Nanobody mutations against bacterial ribosomal protein bL21

The nanobody covered a surface of bL21, a protein of the large ribosomal subunit, made mostly of beta strands and bordered by a loop. Hydrophobic side chains lay there among lysines, a glutamine and accessible backbone groups. All structures and binding outcomes here came from predictions of the interface, and none was measured.

Target sequence: MAKFAIIKTGGKQYIVTPGMKLKIEKITPPKEGGLINFGEILAVGDNEEAKIEFGKPFLNGRKVSAELVSEGRGKKVTITRFHSKTRYHKKKGHRQPFSEVLIKDIA

Starting nanobody: QLQLVESGGGLVQAGGSMRLSCAASGSISDYLVGWHRQAPGKQRELVAAIYGGLAGYDDSVKGRFTISRDNTKNTVYLQMNSLKVEDTAVYYCARYAYEDNGPAYWGQGTQVTVSS

Folding the sequences together gives this model.
Amino acid sequence: MAKFAIIKTGGKQYIVTPGMKLKIEKITPPKEGGLINFGEILAVGDNEEAKIEFGKPFLNGRKVSAELVSEGRGKKVTITRFHSKTRYHKKKGHRQPFSEVLIKDIA
Amino acid sequence: QLQLVESGGGLVQAGGSMRLSCAASGSISDYLVGWHRQAPGKQRELVAAIYGGLAGYDDSVKGRFTISRDNTKNTVYLQMNSLKVEDTAVYYCARYAYEDNGPAYWGQGTQVTVSS
Repeated sequence: MAKFAIIKTGGKQYIVTPGMKLKIEKITPPKEGGLINFGEILAVGDNEEAKIEFGKPFLNGRKVSAELVSEGRGKKVTITRFHSKTRYHKKKGHRQPFSEVLIKDIA
Repeated sequence: QLQLVESGGGLVQAGGSMRLSCAASGSISDYLVGWHRQAPGKQRELVAAIYGGLAGYDDSVKGRFTISRDNTKNTVYLQMNSLKVEDTAVYYCARYAYEDNGPAYWGQGTQVTVSS
């Protein structure tokens, strides 16, 4: 049975399946031993049943759970700013915090 | 980077029909592609999705909208029939990524306005 879900987290949307690892915007870690539950689920699909269920905009009766696997910071993003009258520009390093999660179940 | 460009929007009278296109700069054949819409003051909502041979629709558009694709043109279509004023929105296509498990790719949107 191949279930998938579309979730929204950190302002971005992902298609997920059980067993998938993905990097998302950093989340508050769950309590020790707890699972992450995604609250914004736009759709759940089941290829065996040939059906996709849509939220309005989110599904309230479905669950997508995950484990926190790791945390870190992404690649450094260089931001260049220009002051047009002076042609001044300044580089600023910025690294986005992320959480890596393992999708456990779509119920 | 994959680019998605929506087209085909415009002004149409209620009861009319319109077809939207989402042209991709790369392959769409093995990916879920969705049409979303956002009306003024509302959250963006998924209204149709196609994934392999499977198509799905929000109840508000079921029977009136048909999603399809042409893999040789890397294009996904949304045929909209029996249009209603409440279908007025900016329509966006999204392709969901598998290879890098990253976030969806989005087009810039196309305006659909249904007049009474």

Numbering runs sequentially along each chain, without an antibody scheme. Each candidate was built on the running best and compared with it.

The first candidate changed CDR2 leucine 54, which rested against target Ala50, Lys51 and Ile52, to lysine. This was predicted to be severely damaging. The lysine touched target Ala50 and hydrogen bonded to the Asn47 backbone, while binder Leu32 lost target Ile6 and binder Asp59 lost its salt bridge to target Lys56. The new bond probably could not repay the lost packing.

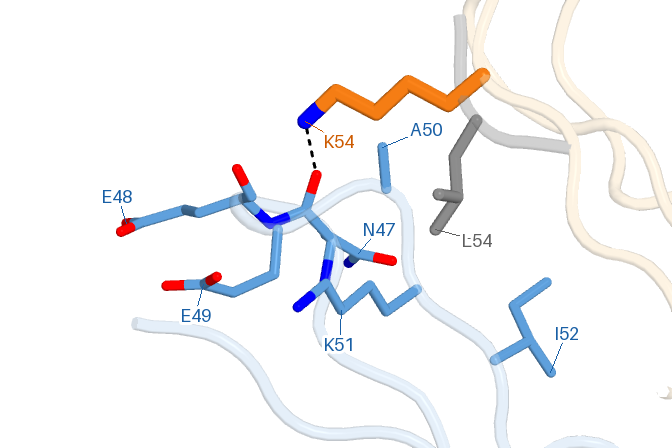
Leucine 54 (gray) to lysine (orange), with target residues including Asn47, Ala50 and Ile52 in blue. Dashes in these pictures mark polar contacts in a single prediction; the text counts only contacts that most of the models share.

Tyrosine 51 to phenylalanine came with glycine 56 to alanine, both in CDR2. The tyrosine had touched target Phe4, and the glycine had grazed target Ile52 and Phe54. The pair was expected to reduce affinity. Phe51 reached target Met1 as well as Phe4, and Ala56 settled against Ile52 and Phe54, though binder Leu54 lost target Lys51. Contacts mostly grew, so they did not readily explain the result.

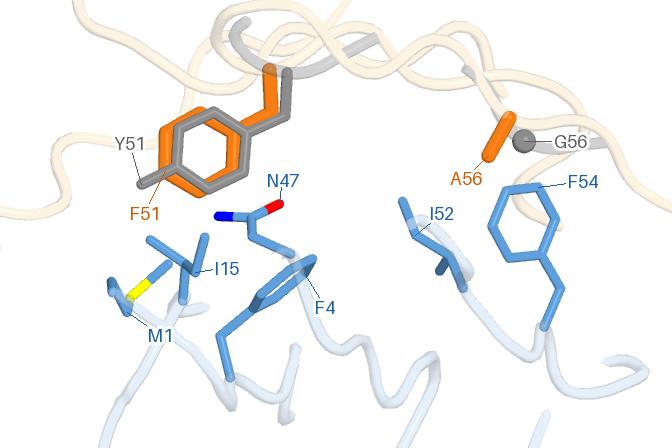
Tyrosine 51 to phenylalanine and glycine 56 to alanine, with target Met1, Phe4, Ile52 and Phe54.

Another candidate combined leucine 32 to arginine with glycine 56 to leucine. Leu32, in CDR1, had sat on target Phe4, Ile6 and Ile15. By the model, binding became far less likely. No reliable complex emerged; a charge on that greasy patch or crowding at position 56 could have been responsible.

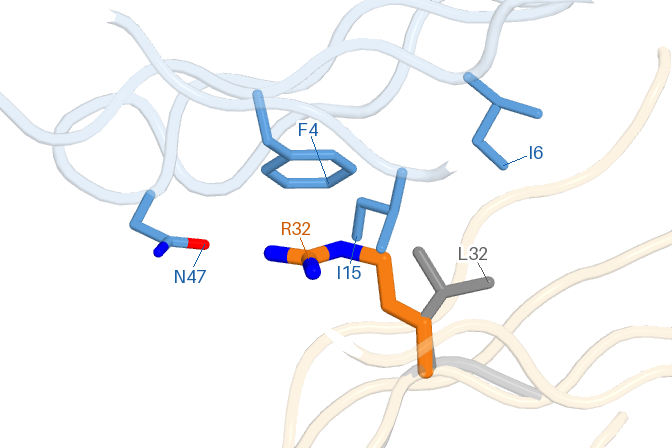
Leucine 32 to arginine, overlaid on the earlier pose beside target Phe4, Ile6 and Ile15.

Alanine 49 to leucine was paired with tyrosine 96 to histidine. Ala49, in CDR2, had brushed target Ile52 and Phe54. Tyr96, in CDR3, had lain across target Ile6, Gln13, Tyr14 and Ile15, hydrogen bonding to Gln13. Expected affinity fell sharply, and the nanobody could not be placed with confidence. Histidine may have covered the strands poorly, or leucine may have lacked room.

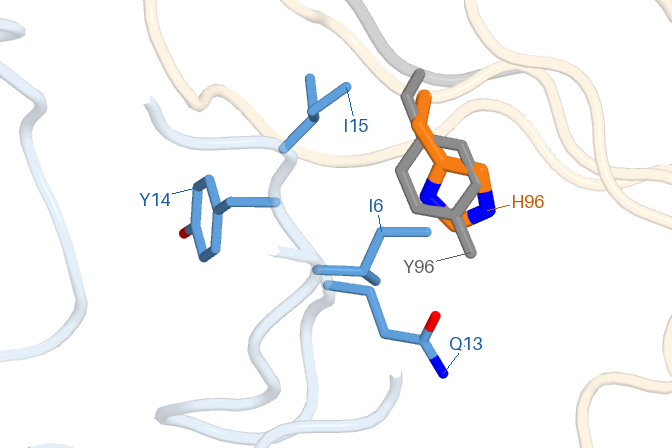
Tyrosine 96 to histidine, overlaid on the earlier pose beside target Ile6, Gln13, Tyr14 and Ile15.

CDR3 asparagine 101, which touched target Met20 and Leu22 and hydrogen bonded to the Lys21 backbone, became aspartate. The mutation was predicted to be very damaging, leaving the binding geometry uncertain. Aspartate has nearly the same shape but is charged and cannot donate a side-chain hydrogen bond, which suggested that the neutral amide mattered.

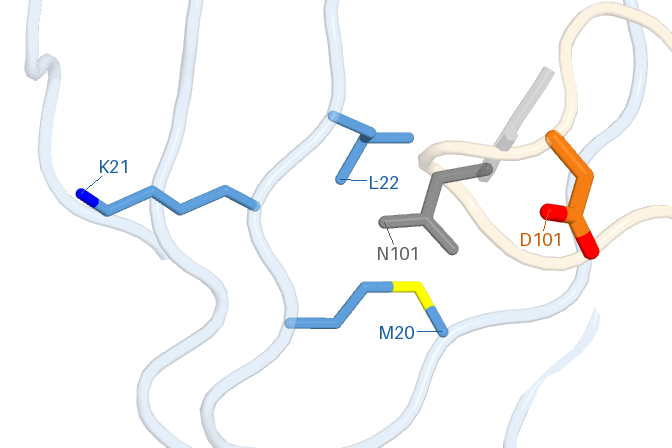
Asparagine 101 to aspartate, overlaid on the earlier pose beside target Met20, Lys21 and Leu22.

Isoleucine 28 to valine altered a CDR1 residue with no lasting target contact. This candidate was more likely to bind, by the model, and became the running best. Valine made no consistent contact either, so the interface offered no explanation, although an effect on loop shape was possible.

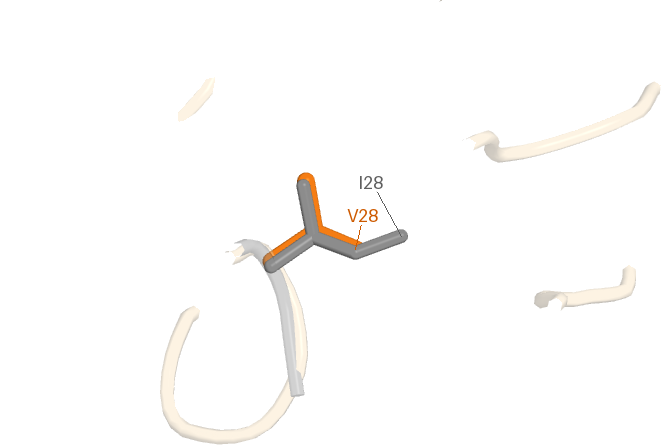
Isoleucine 28 to valine, with no target residue near enough to draw.

On the Val28 background, tyrosine 51 to tryptophan accompanied tyrosine 96 to phenylalanine. Here Tyr51 had touched target Phe4 and Ile15, while Tyr96 bonded to target Gln13. A large reduction in affinity was expected. Trp51 added target Met1, and Phe96 kept the ring's packing but lost the hydrogen bond. Binder Ala104 also stopped packing against Gln13. The missing hydroxyl was a plausible cause, though tryptophan could have contributed.

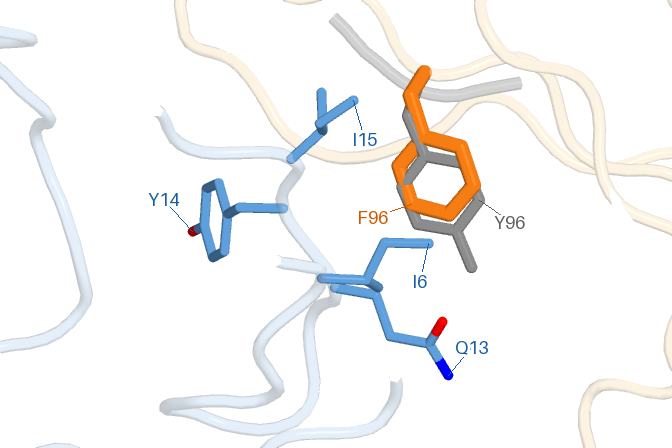
Tyrosine 96 to phenylalanine, with target Ile6, Gln13, Tyr14 and Ile15.

Within CDR3, tyrosine 96 to threonine was tried with proline 103 to tyrosine. Both original residues had touched target Tyr14, and the proline also met target Lys12. Together the mutations were predicted to be highly damaging, and no dependable pose resulted. Threonine was probably too short to replace the ring, but the effects could not be separated.

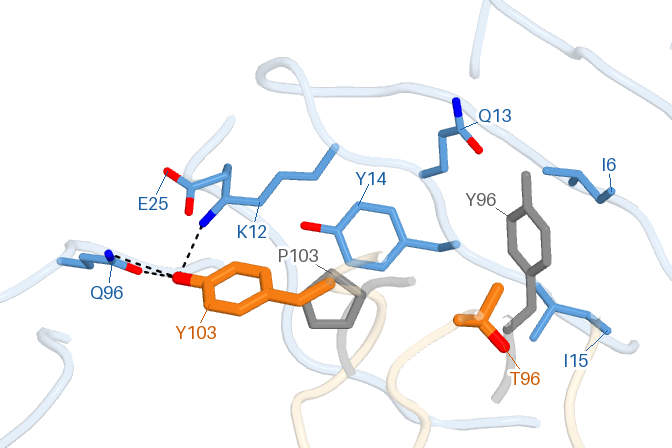
Tyrosine 96 to threonine and proline 103 to tyrosine, with target Ile6 and Lys12 through Ile15.

Leucine 32 to histidine and tyrosine 96 to phenylalanine changed residues that shared target Ile6 and Ile15. The model rated this candidate much less likely to bind and found no convincing arrangement. A more polar ring on the hydrophobic patch, the absent hydroxyl, or both may have been responsible.

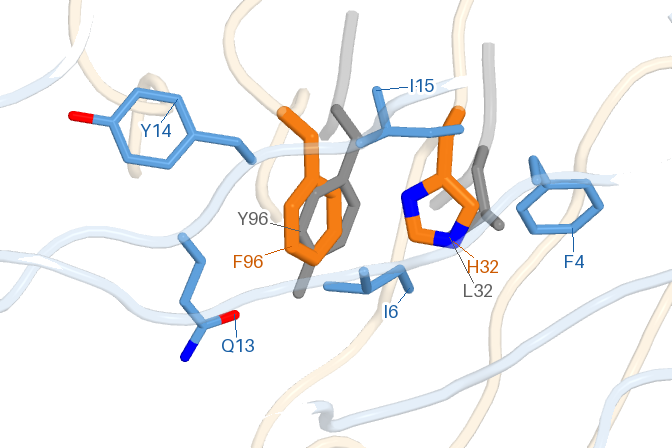
Leucine 32 to histidine and tyrosine 96 to phenylalanine, with target Phe4, Ile6, Gln13 and Ile15.

Tyrosine 96 to methionine, made alone, replaced the ring spanning target Ile6 and Gln13 through Ile15. It was expected to reduce affinity greatly. The new contacts were unresolved, but a flexible hydrophobic chain apparently could not substitute for a flat ring bearing a hydroxyl.

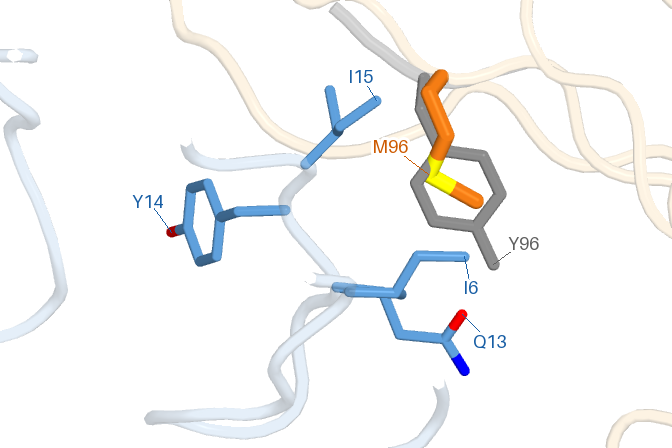
Tyrosine 96 to methionine, with target Ile6, Gln13, Tyr14 and Ile15.

Tyrosine 96 to isoleucine put a branched side chain at the same site. The predicted damage was severe, with no trustworthy placement on the target. Isoleucine presumably lacked both the reach and the hydrogen bonding that the site favored.

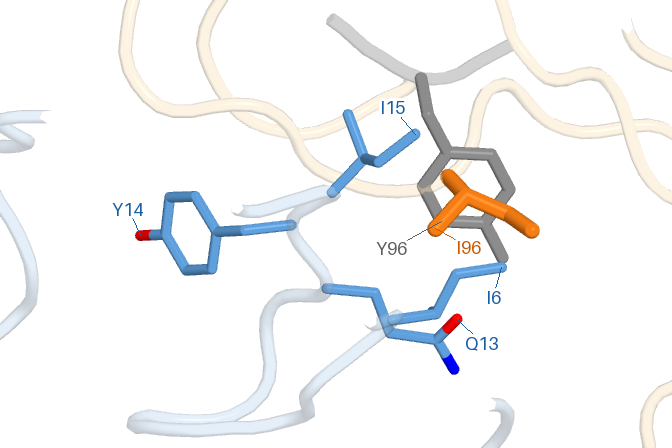
Tyrosine 96 to isoleucine, overlaid on the earlier pose beside target Ile6, Gln13, Tyr14 and Ile15.

Alanine 49 to tyrosine came with asparagine 101 to leucine. The alanine had lightly touched target Ile52 and Phe54, and the asparagine had bonded to the target's Lys21 backbone. Binding was far less likely, by the model, and the pose was indeterminate. Leucine's side chain cannot form that bond, and tyrosine may have been too bulky; either might have sufficed.

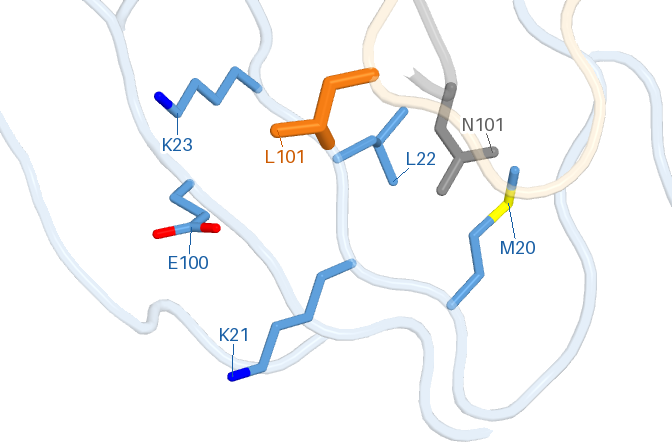
Asparagine 101 to leucine, overlaid on the earlier pose beside target Met20 through Lys23.

CDR3 alanine 104, which nestled against target Gln13 and shared a backbone hydrogen bond with it, became isoleucine. This was predicted to be strongly damaging, and no clear binding mode remained. Backbone pairing requires a close approach, which the larger side chain may have obstructed.

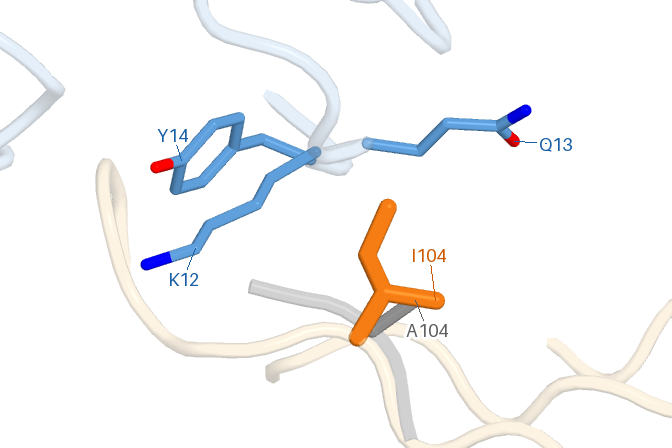
Alanine 104 to isoleucine, overlaid on the earlier pose beside target Lys12, Gln13 and Tyr14.

Aspartate 58 to leucine was combined with alanine 104 to leucine. Asp58, in CDR2, had skimmed target Phe54, Gly55 and Lys56, while Ala104 paired with target Gln13. Affinity was expected to drop steeply, and the complex could not be modelled reliably. Crowding at position 104 would fit the isoleucine result, though a cost at position 58 remained possible.

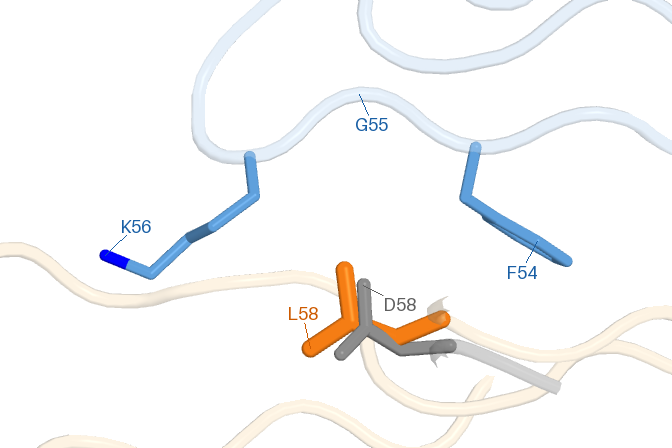
Aspartate 58 to leucine, with target Phe54, Gly55 and Lys56.

In CDR2, tyrosine 51 to lysine was joined by tyrosine 57 to leucine. Tyr51 had leaned on target Phe4 and Ile15, and Tyr57 had only grazed target Phe54. The combination was predicted to be advantageous, and both mutations entered the running best. The replacements kept those contacts, while binder Ala49 and Asp58 closed onto target Phe54 and binder Tyr98 reached target Thr17. Lysine's hydrocarbon stem probably stood in for the ring and the nanobody may have seated more closely, but neither mutation could be credited alone.

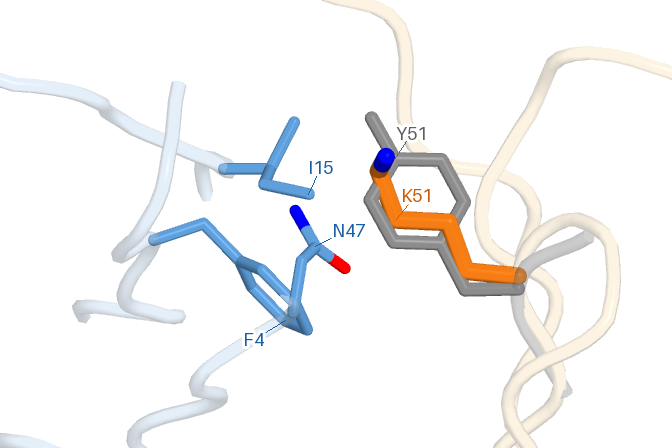
Tyrosine 51 to lysine, with target Phe4, Ile15 and Asn47.

Leucine 54 to alanine changed a residue that by then contacted target Phe4, Ala50, Lys51 and Ile52. The model judged this candidate less likely to bind. Alanine retained only Ala50, and binder Asp58 lost its packing with target Phe54, although binder Lys51 gained a hydrogen bond to target Asn47. As with lysine at position 54, reduced hydrophobic coverage seemed the likely cost.

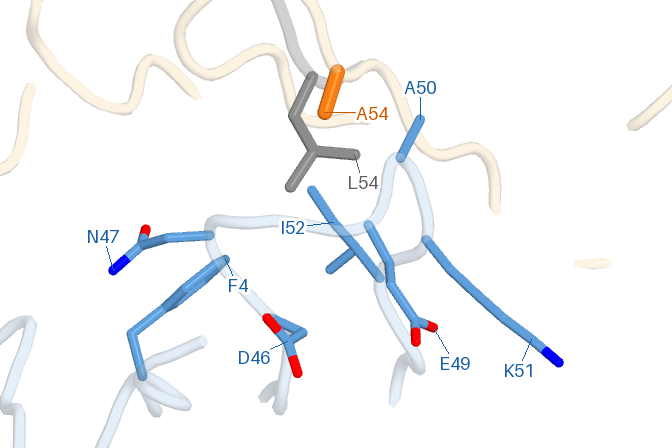
Leucine 54 to alanine, with target Phe4, Ala50, Lys51 and Ile52.

Proline 103, lying against target Lys12 and Tyr14, became leucine. The mutation was expected to enhance affinity and was kept. Leucine held the same partners, while binder Tyr98 gained target Val16, binder Asn101 hydrogen bonded to the target's Lys23 backbone, and binder Gly102 paired backbone to backbone with target Ile15. Removing proline's constraint may have let CDR3 align better along the strand.

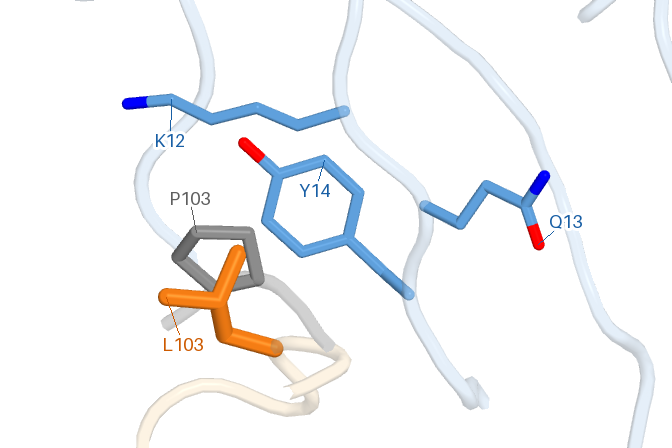
Proline 103 to leucine, with target Lys12, Gln13 and Tyr14.

The overall best design carried Val28, Lys51, Leu57 and Leu103. By the model, it was far more likely to bind than the start, and its interface was predicted confidently.

Final nanobody: QLQLVESGGGLVQAGGSMRLSCAASGSVSDYLVGWHRQAPGKQRELVAAIKGGLAGLDDSVKGRFTISRDNTKNTVYLQMNSLKVEDTAVYYCARYAYEDNGLAYWGQGTQVTVSS

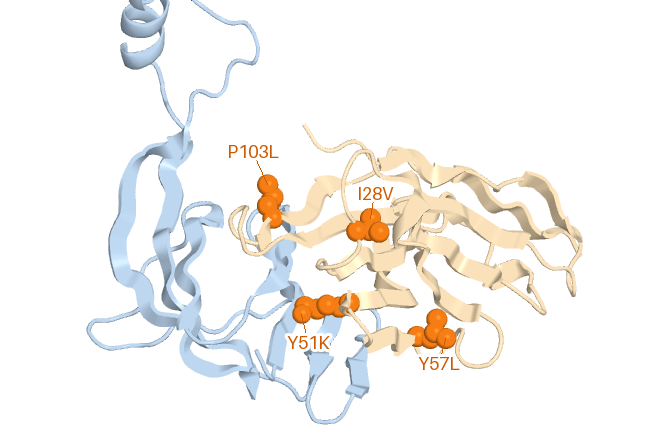
The final complex, with the target pale blue, the binder pale orange and the changed side chains as orange spheres.

The predictions favored a CDR3 lying close along the target's strands: tyrosine at binder position 96 to pack and hydrogen bond, asparagine at 101 to engage the target backbone, leucine over proline at 103, and a small alanine at 104. They also favored leucine at binder position 54 and, on evidence from paired mutations only, at 32, covering the hydrophobic surface around target Phe4. Binder positions 51 and 57 did not need aromatic rings, and valine was preferred at 28 for unclear reasons. The changes to avoid were replacing Tyr96 or Asn101, adding bulk at 104, and shortening or charging Leu54, with large residues at 49 and 56 also suspect.